The target was the Asgard group transcription regulator AsnC/Lrp ligand binding domain-containing protein.

Target sequence: MITAFVSLSVAPGSDEDIVKKVINDSIVSEAWLTTGEFDVLLILVAHDAEQVNDYVSKNLRELEDVIRIVVTFGLESIRRVS

Starting minibinder sequence: SNDDEEEAILAEIRTILELMIKAGVDVTILLPVSSGVSEDAIREVLAGFEGKIVEVDGKLYRIQMEFEVDERGIYIITMTLIRIR

Computed backbone of the complex, before any changes:
Amino acid sequence: MITAFVSLSVAPGSDEDIVKKVINDSIVSEAWLTTGEFDVLLILVAHDAEQVNDYVSKNLRELEDVIRIVVTFGLESIRRVS
Amino acid sequence: SNDDEEEAILAEIRTILELMIKAGVDVTILLPVSSGVSEDAIREVLAGFEGKIVEVDGKLYRIQMEFEVDERGIYIITMTLIRIR
Repeated sequence: MITAFVSLSVAPGSDEDIVKKVINDSIVSEAWLTTGEFDVLLILVAHDAEQVNDYVSKNLRELEDVIRIVVTFGLESIRRVS
Repeated sequence: SNDDEEEAILAEIRTILELMIKAGVDVTILLPVSSGVSEDAIREVLAGFEGKIVEVDGKLYRIQMEFEVDERGIYIITMTLIRIR
């Protein structure tokens, strides 16, 4: 399992509608309305990067009100070595 | 070995970049300097992408790569797809 962080810039006033469209998808662990450069943050929990690619290309990129998508991956488990 | 671990991480970076190009989206990859992957190795991987032209859904993009190390000791790798047609 991997975690990916998807930052969305969206058309003015569309942020809540976009969250409603995606929040119930099984890959979406959390969705947040944010301030600053981006309007929506999605936290995806996926089997691998291919599942993230499939979701983003099929479910996010095609949304008309989504202007920009940035996907962030953290490599190296971020696990502590005991 | 350390070389095997480095190559595995570099291969994962390449895979992520290739997948996100197919998705037509911008990517940030974060990797601790403590991973042991050298900056030179990362730059060599990125050189394979920088400036190339790709087509996604009939639209042309130029790949722009950026690479920095922040004050926390994190490598920050950014791929931006810049629309050209």

All structures and binding outcomes described here were predicted by computer, and none was measured.

## Step 1: positions 12, 23 and 27

The swaps Glu12→Ile, Ala23→Glu and Val27→Leu were predicted to be strongly affinity-reducing. In the starting binder, helix residue Glu12 lay against target Leu75, the Ala23 backbone hydrogen-bonded to target Asn53 and Arg61, and strand residue Val27 touched target Phe73. The variant could not be placed reliably on the target. Glutamate may have been too large for position 23, but no swap could be singled out. The starting design remained the parent sequence, the base for further swaps.

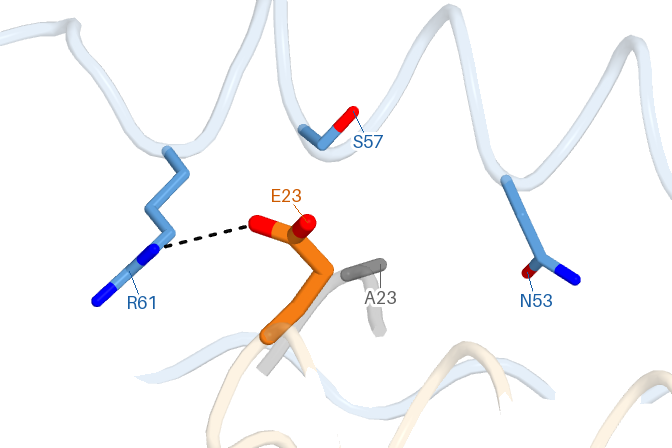
Ala23→Glu near target Asn53, Ser57 and Arg61, with the old side chain in gray, the new one in orange and target residues in blue. Throughout, dashed lines are the polar contacts of just the one model drawn; the text counts only contacts that most of the models share.

## Step 2: positions 9, 20 and 27

With Ile9→Tyr, Met20→Gln and Val27→Trp, predicted affinity decreased sharply. Binder Ile9 had only grazed target Leu75, whereas Met20 had rested on target Asn53, Val71 and Phe73, sharing the last with binder Val27. No dependable complex emerged. A polar amide and a bulky indole plausibly suited this largely hydrophobic patch poorly, and the swaps were dropped.

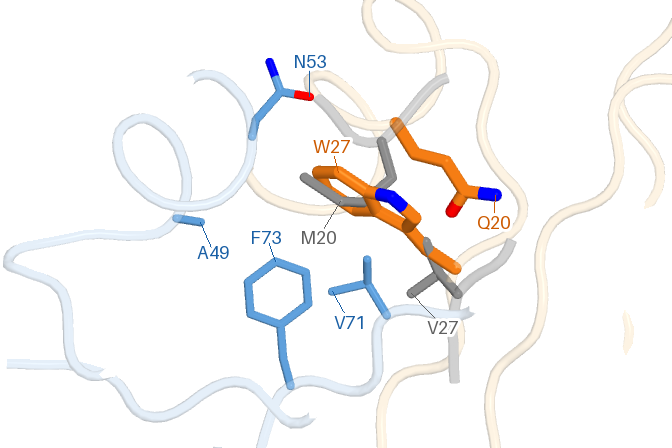
Val27→Trp and Met20→Gln with target Ala49, Asn53, Val71 and Phe73.

## Step 3: positions 19 and 56

Carrying Leu19→Tyr and Val56→Gln, the binder was expected to bind about as well as the parent sequence. Tyr19 covered target Ala49, Glu50 and Asn53, as leucine had. Binder Gln56 gained a hydrogen bond to target Arg61 while binder Tyr61 lost its own, and nearby packing shifted. These changes may have offset one another, and the parent sequence was retained.

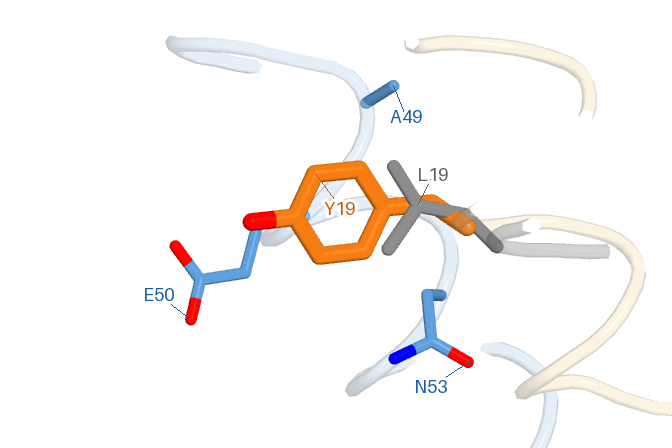
Leu19→Tyr with target Ala49, Glu50 and Asn53.

## Step 4: positions 9 and 12

Adding Ile9→Thr and Glu12→Gln made little difference to modelled binding. Thr9 stayed at the fringe of target Leu75, and Gln12 leaned on that leucine as glutamate had, although binder Leu31 lost touch with it. The contact at position 12 therefore seemed not to need a charge. Neither swap was carried forward.

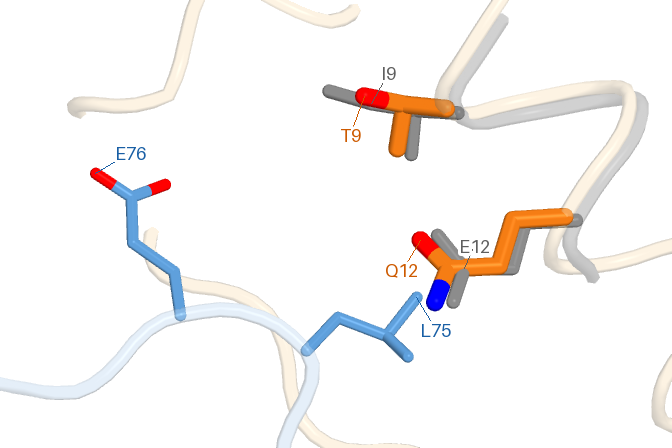
Glu12→Gln and Ile9→Thr with target Leu75 and Glu76.

## Step 5: positions 19, 26 and 30

The combination of Leu19→Tyr, Asp26→Tyr and Leu30→Ile was computed to be affinity-reducing. Tyr19 kept the existing contacts, and Ile30 preserved both the packing on target Thr72 and the backbone hydrogen bonds to target Phe73 and Leu75. Tyr26 lay against target Arg68 but gave up aspartate's salt bridge to it. That loss was a plausible cause, although binder Val25 and Tyr61 also lost contacts. The parent sequence stood.

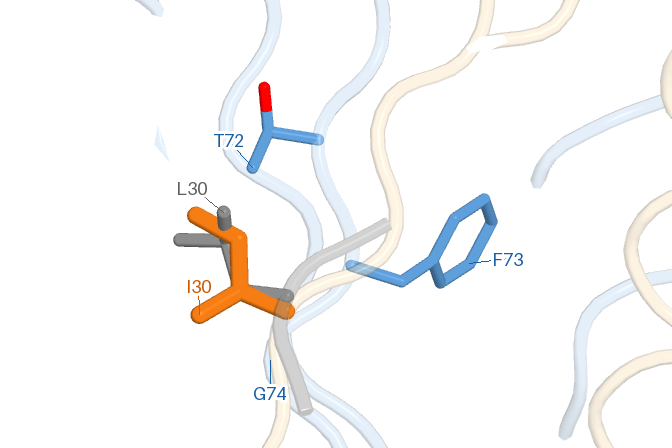
Leu30→Ile with target Thr72, Phe73 and Gly74.

## Step 6: positions 20 and 30

For the Met20→Ala and Leu30→Asp variant, predicted affinity fell steeply. Its position on the target was too uncertain to assign contacts. Alanine removed most of the side chain that had reached target Val71 and Phe73, while aspartate put a charge where leucine had covered target Thr72. Either could have undermined the interface, and both were discarded.

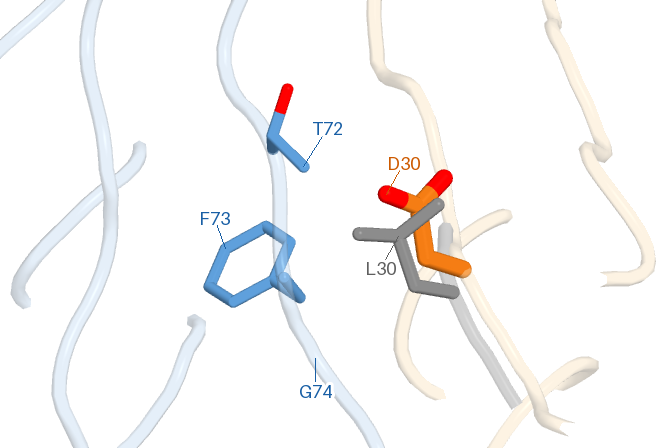
Leu30→Asp with target Thr72, Phe73 and Gly74.

## Step 7: positions 23 and 28

With Ala23→Ser and Thr28→Ile, the design was predicted to be a stronger binder than the parent sequence. Ser23 hydrogen-bonded to target Asn53 through its small side chain and kept the backbone bond to target Arg61. Ile28 preserved the backbone pairing with target Val71 and Phe73 and extended its packing from target Thr72 to Val70, as suits a larger, hydrophobic, strand-favoring residue. Either gain could have mattered, and both swaps entered the parent sequence.

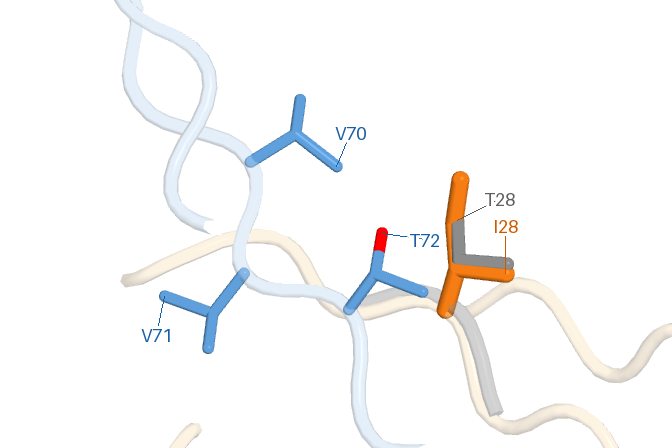
Thr28→Ile with target Val70, Val71 and Thr72.

## Step 8: positions 26 and 31

Introducing Asp26→Phe and Leu31→Val was expected to make binding much weaker. Phe26 still met target Val70 and paired with the Val71 backbone, but the salt bridge to target Arg68 disappeared. Binder position 31 moved from target Glu76 to Leu75. As in step 5, the result suggested that a ring was a poor substitute for Asp26, though neither step isolated that change. The swaps were not kept.

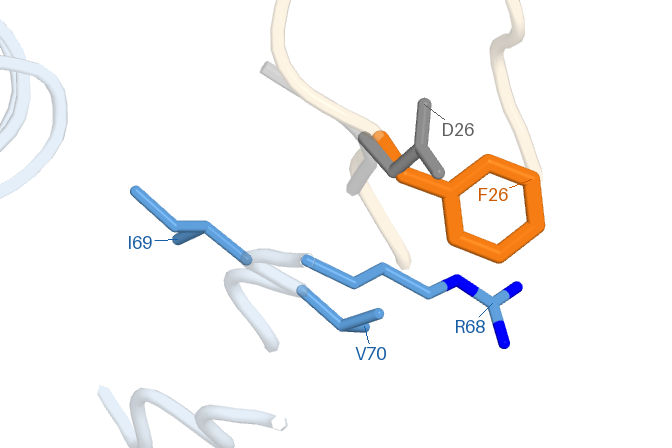
Asp26→Phe with target Arg68, Ile69 and Val70.

## Step 9: positions 12, 32 and 35

Together, Glu12→Tyr, Pro32→Gly and Ser35→Tyr were modelled as strongly affinity-reducing. Tyr12 stayed on target Leu75, Gly32 lost proline's contact with target Glu76, and Tyr35 merely brushed target Arg79. The binder shifted, breaking the backbone bond from its Asp26 to target Val71 and separating its Val27 from target Phe73. Exchanging rigid proline for flexible glycine may have loosened the strand. The parent sequence was unchanged.

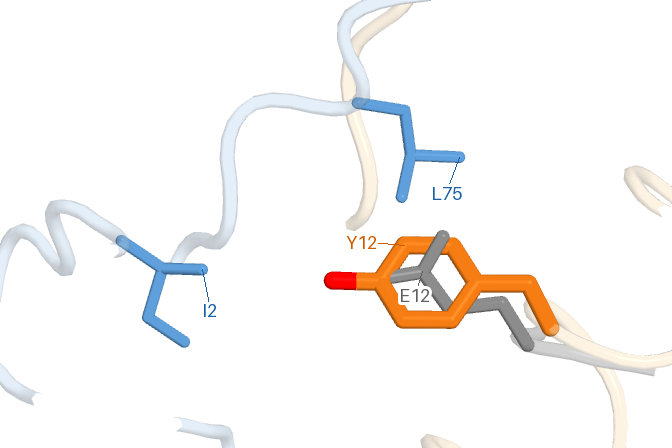
Glu12→Tyr with target Ile2 and Leu75.

## Step 10: positions 20 and 70

With Met20→Phe and Asp70→Thr, computed affinity for the target increased. Phe20 occupied methionine's site on target Asn53, Val71 and Phe73, and binder Val27 now reached target Val71 too. Binder position 70 had no lasting contact before or after. The likelier explanation was that a rigid aromatic ring filled the hydrophobic patch better, although an indirect effect of Thr70 remained possible. Both swaps were carried forward.

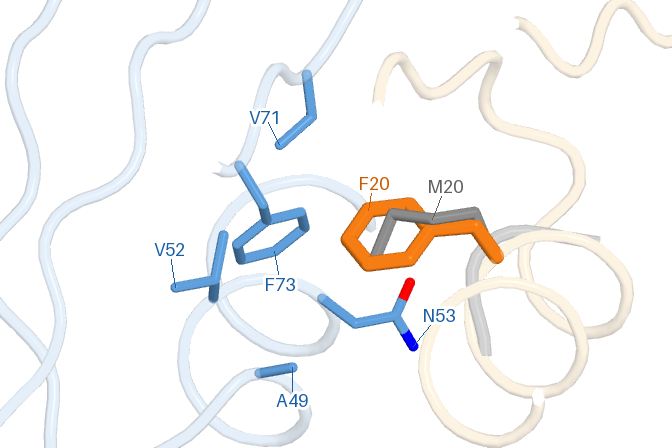
Met20→Phe with target Ala49, Val52, Asn53, Val71 and Phe73.

## Step 11: positions 20 and 27

Carrying Phe20→Ala and Val27→Ala, the binder was predicted to be far weaker than the parent sequence. Ala20 scarcely reached target Asn53, Ala27 scarcely reached target Val71, and neither covered target Phe73. Methyl groups were apparently too short to fill the patch, which pointed to this pair as a hydrophobic anchor. The variant was set aside.

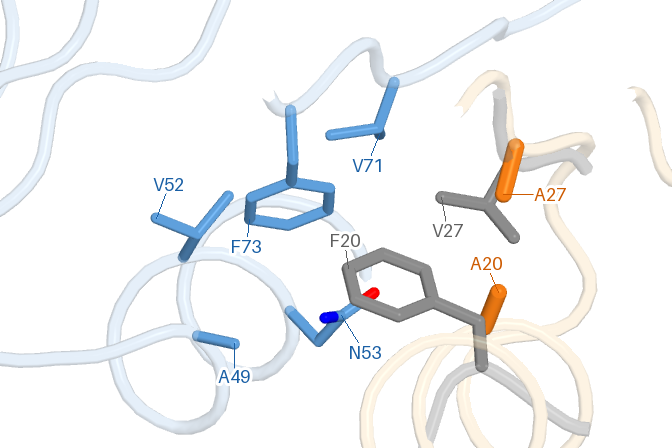
Phe20→Ala and Val27→Ala with target Ala49, Val52, Asn53, Val71 and Phe73.

## Step 12: positions 27 and 31

Adding Val27→Trp and Leu31→Glu greatly weakened modelled binding. Val27 had sat on target Val71 and Phe73, and Leu31 on target Glu76, but the variant had no reliable bound arrangement. Tryptophan, also present in step 2, may have overfilled the site, and the new glutamate may have repelled target Glu76. Neither swap was adopted.

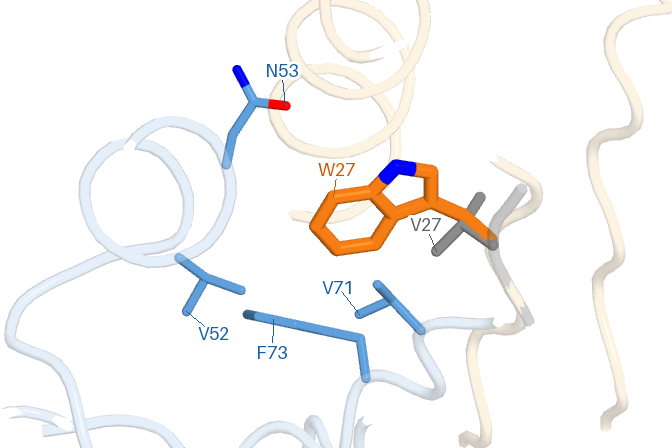
Val27→Trp with target Val52, Asn53, Val71 and Phe73.

## Step 13: positions 23 and 28

The pair Ser23→Ala and Ile28→Val was predicted to be affinity-reducing. Ala23 lacked the side-chain hydrogen bond to target Asn53, and the shorter Val28 touched target Thr72 but no longer Val70. The backbone bonds survived, supporting a role for the side-chain contacts gained in step 7 without separating their effects. The parent sequence kept Ser23 and Ile28.

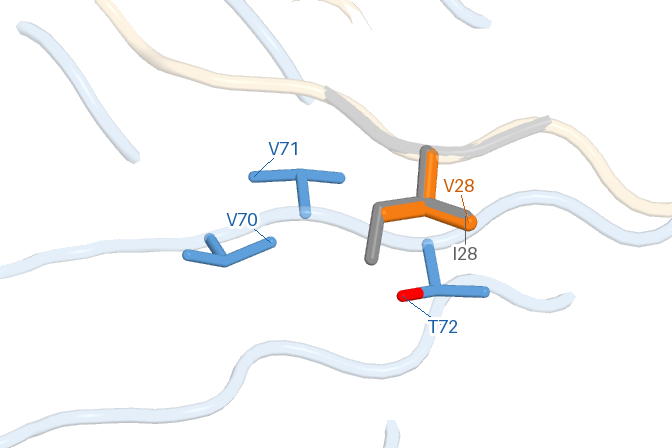
Ile28→Val with target Val70, Val71 and Thr72.

## Step 14: positions 5, 7 and 25

For the variant with Glu5→Arg, Glu7→Arg and Val25→Ile, predicted affinity rose. Arg5 formed a salt bridge to target Glu76, where glutamate had made no stable contact, and position 7 stayed out of the interface. In the binder loop, Ile25 kept target Val56 and traded target Ile69 for Ser57 and Arg61. The charge pairing, fuller loop packing or both may have helped. All three swaps joined the parent sequence.

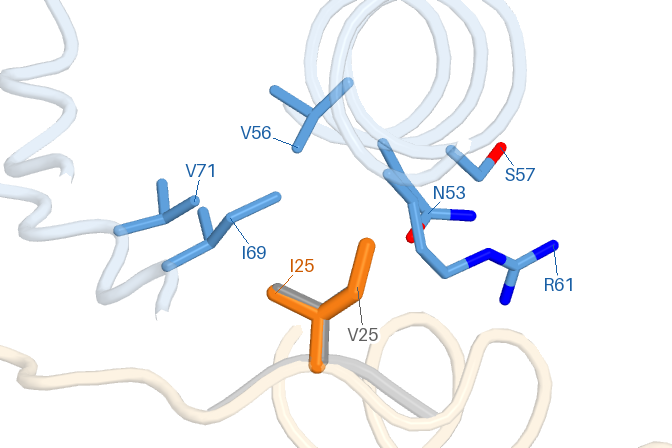
Val25→Ile with target Asn53, Val56, Ser57, Arg61, Ile69 and Val71.

## Step 15: positions 13 and 19

With Ile13→Leu and Leu19→Phe, the design was expected to bind far more weakly than the parent sequence. Leu13 nearly lost isoleucine's contact with target Leu75. Phe19 kept target Glu50 and Asn53, adding a backbone hydrogen bond to the latter, but left target Ala49. Because tyrosine had been tolerated at position 19 in step 3, ring size alone seemed a less likely cause than the lost packing. Both swaps were rejected.

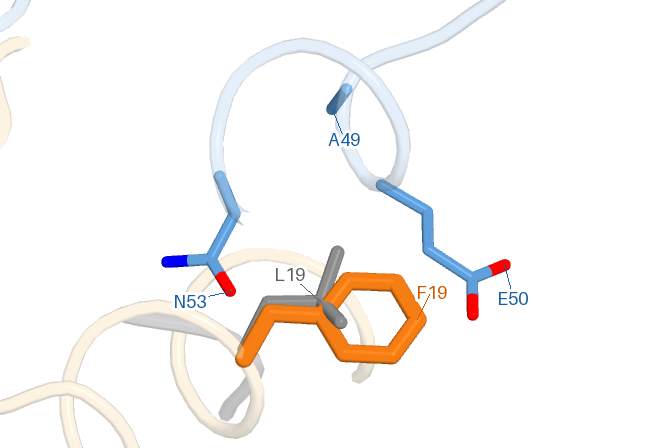
Leu19→Phe with target Ala49, Glu50 and Asn53.

## Step 16: positions 5 and 13

Introducing Arg5→Asn and Ile13→Met left predicted binding about the same. Met13 maintained the packing on target Leu75, while Asn5 lost the salt bridge and only skimmed target Glu76. The bridge thus appeared dispensable, unless methionine had compensated for its loss. The parent sequence was retained.

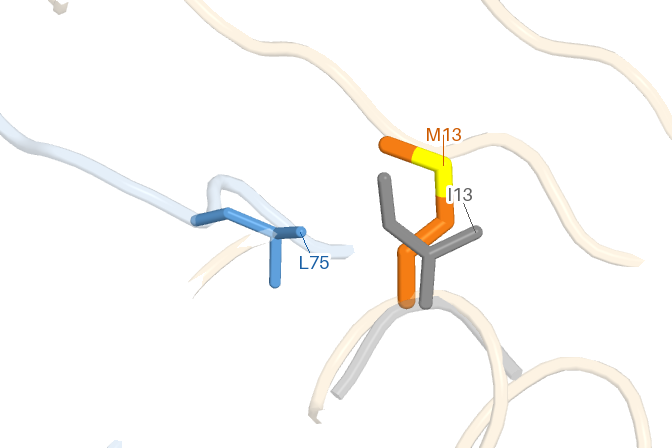
Ile13→Met with target Leu75.

## The resulting design and the target's preferences

The best design came from step 14 and was predicted to bind far better than the start, with a confidently modelled interface. It carried Glu5→Arg, Glu7→Arg, Met20→Phe, Ala23→Ser, Val25→Ile, Thr28→Ile and Asp70→Thr.

Final sequence: SNDDRERAILAEIRTILELFIKSGIDVIILLPVSSGVSEDAIREVLAGFEGKIVEVDGKLYRIQMEFEVTERGIYIITMTLIRIR

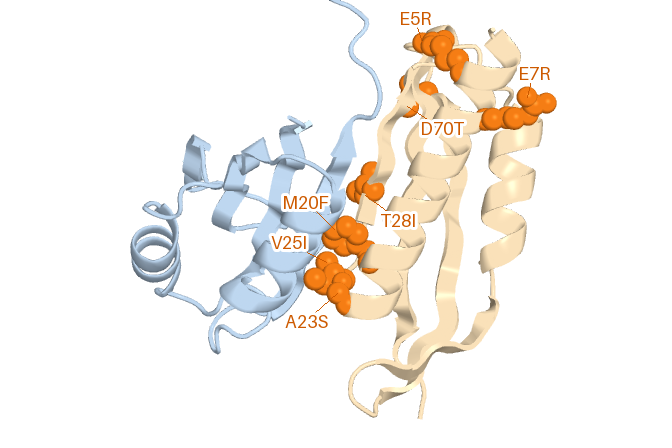
The final complex, with the target in pale blue, the binder in pale orange and side chains that differ from the start as orange spheres.

The predictions favored a binder that paired its backbone at positions 26, 28 and 30 with target Val71, Phe73 and Leu75, and laid a helix over the adjoining hydrophobic surface. Because swaps always came in groups, preferences at single positions were inferences. At the center, the favored binder had a large hydrophobic residue at 20, preferably phenylalanine, and a compact valine at 27, both against target Val71 and Phe73. Around them it had a small hydrogen-bonding serine at 23 for target Asn53, isoleucine at 25 for target Val56, Ser57 and Arg61, and isoleucine at 28 to reach target Val70. Isoleucine or methionine at 13 maintained packing on target Leu75, as leucine or tyrosine at 19 did on target Ala49. Charge at binder positions 5 and 12 seemed less important.

The predictions disfavored variants with alanine or glutamine at binder position 20, alanine, leucine or tryptophan at 27, acidic residues at 23, 30 or 31, glycine at 32, or Leu13 combined with Phe19. They also favored aspartate over aromatic residues at 26, near target Arg68, although that salt bridge was not among the final design's modelled contacts.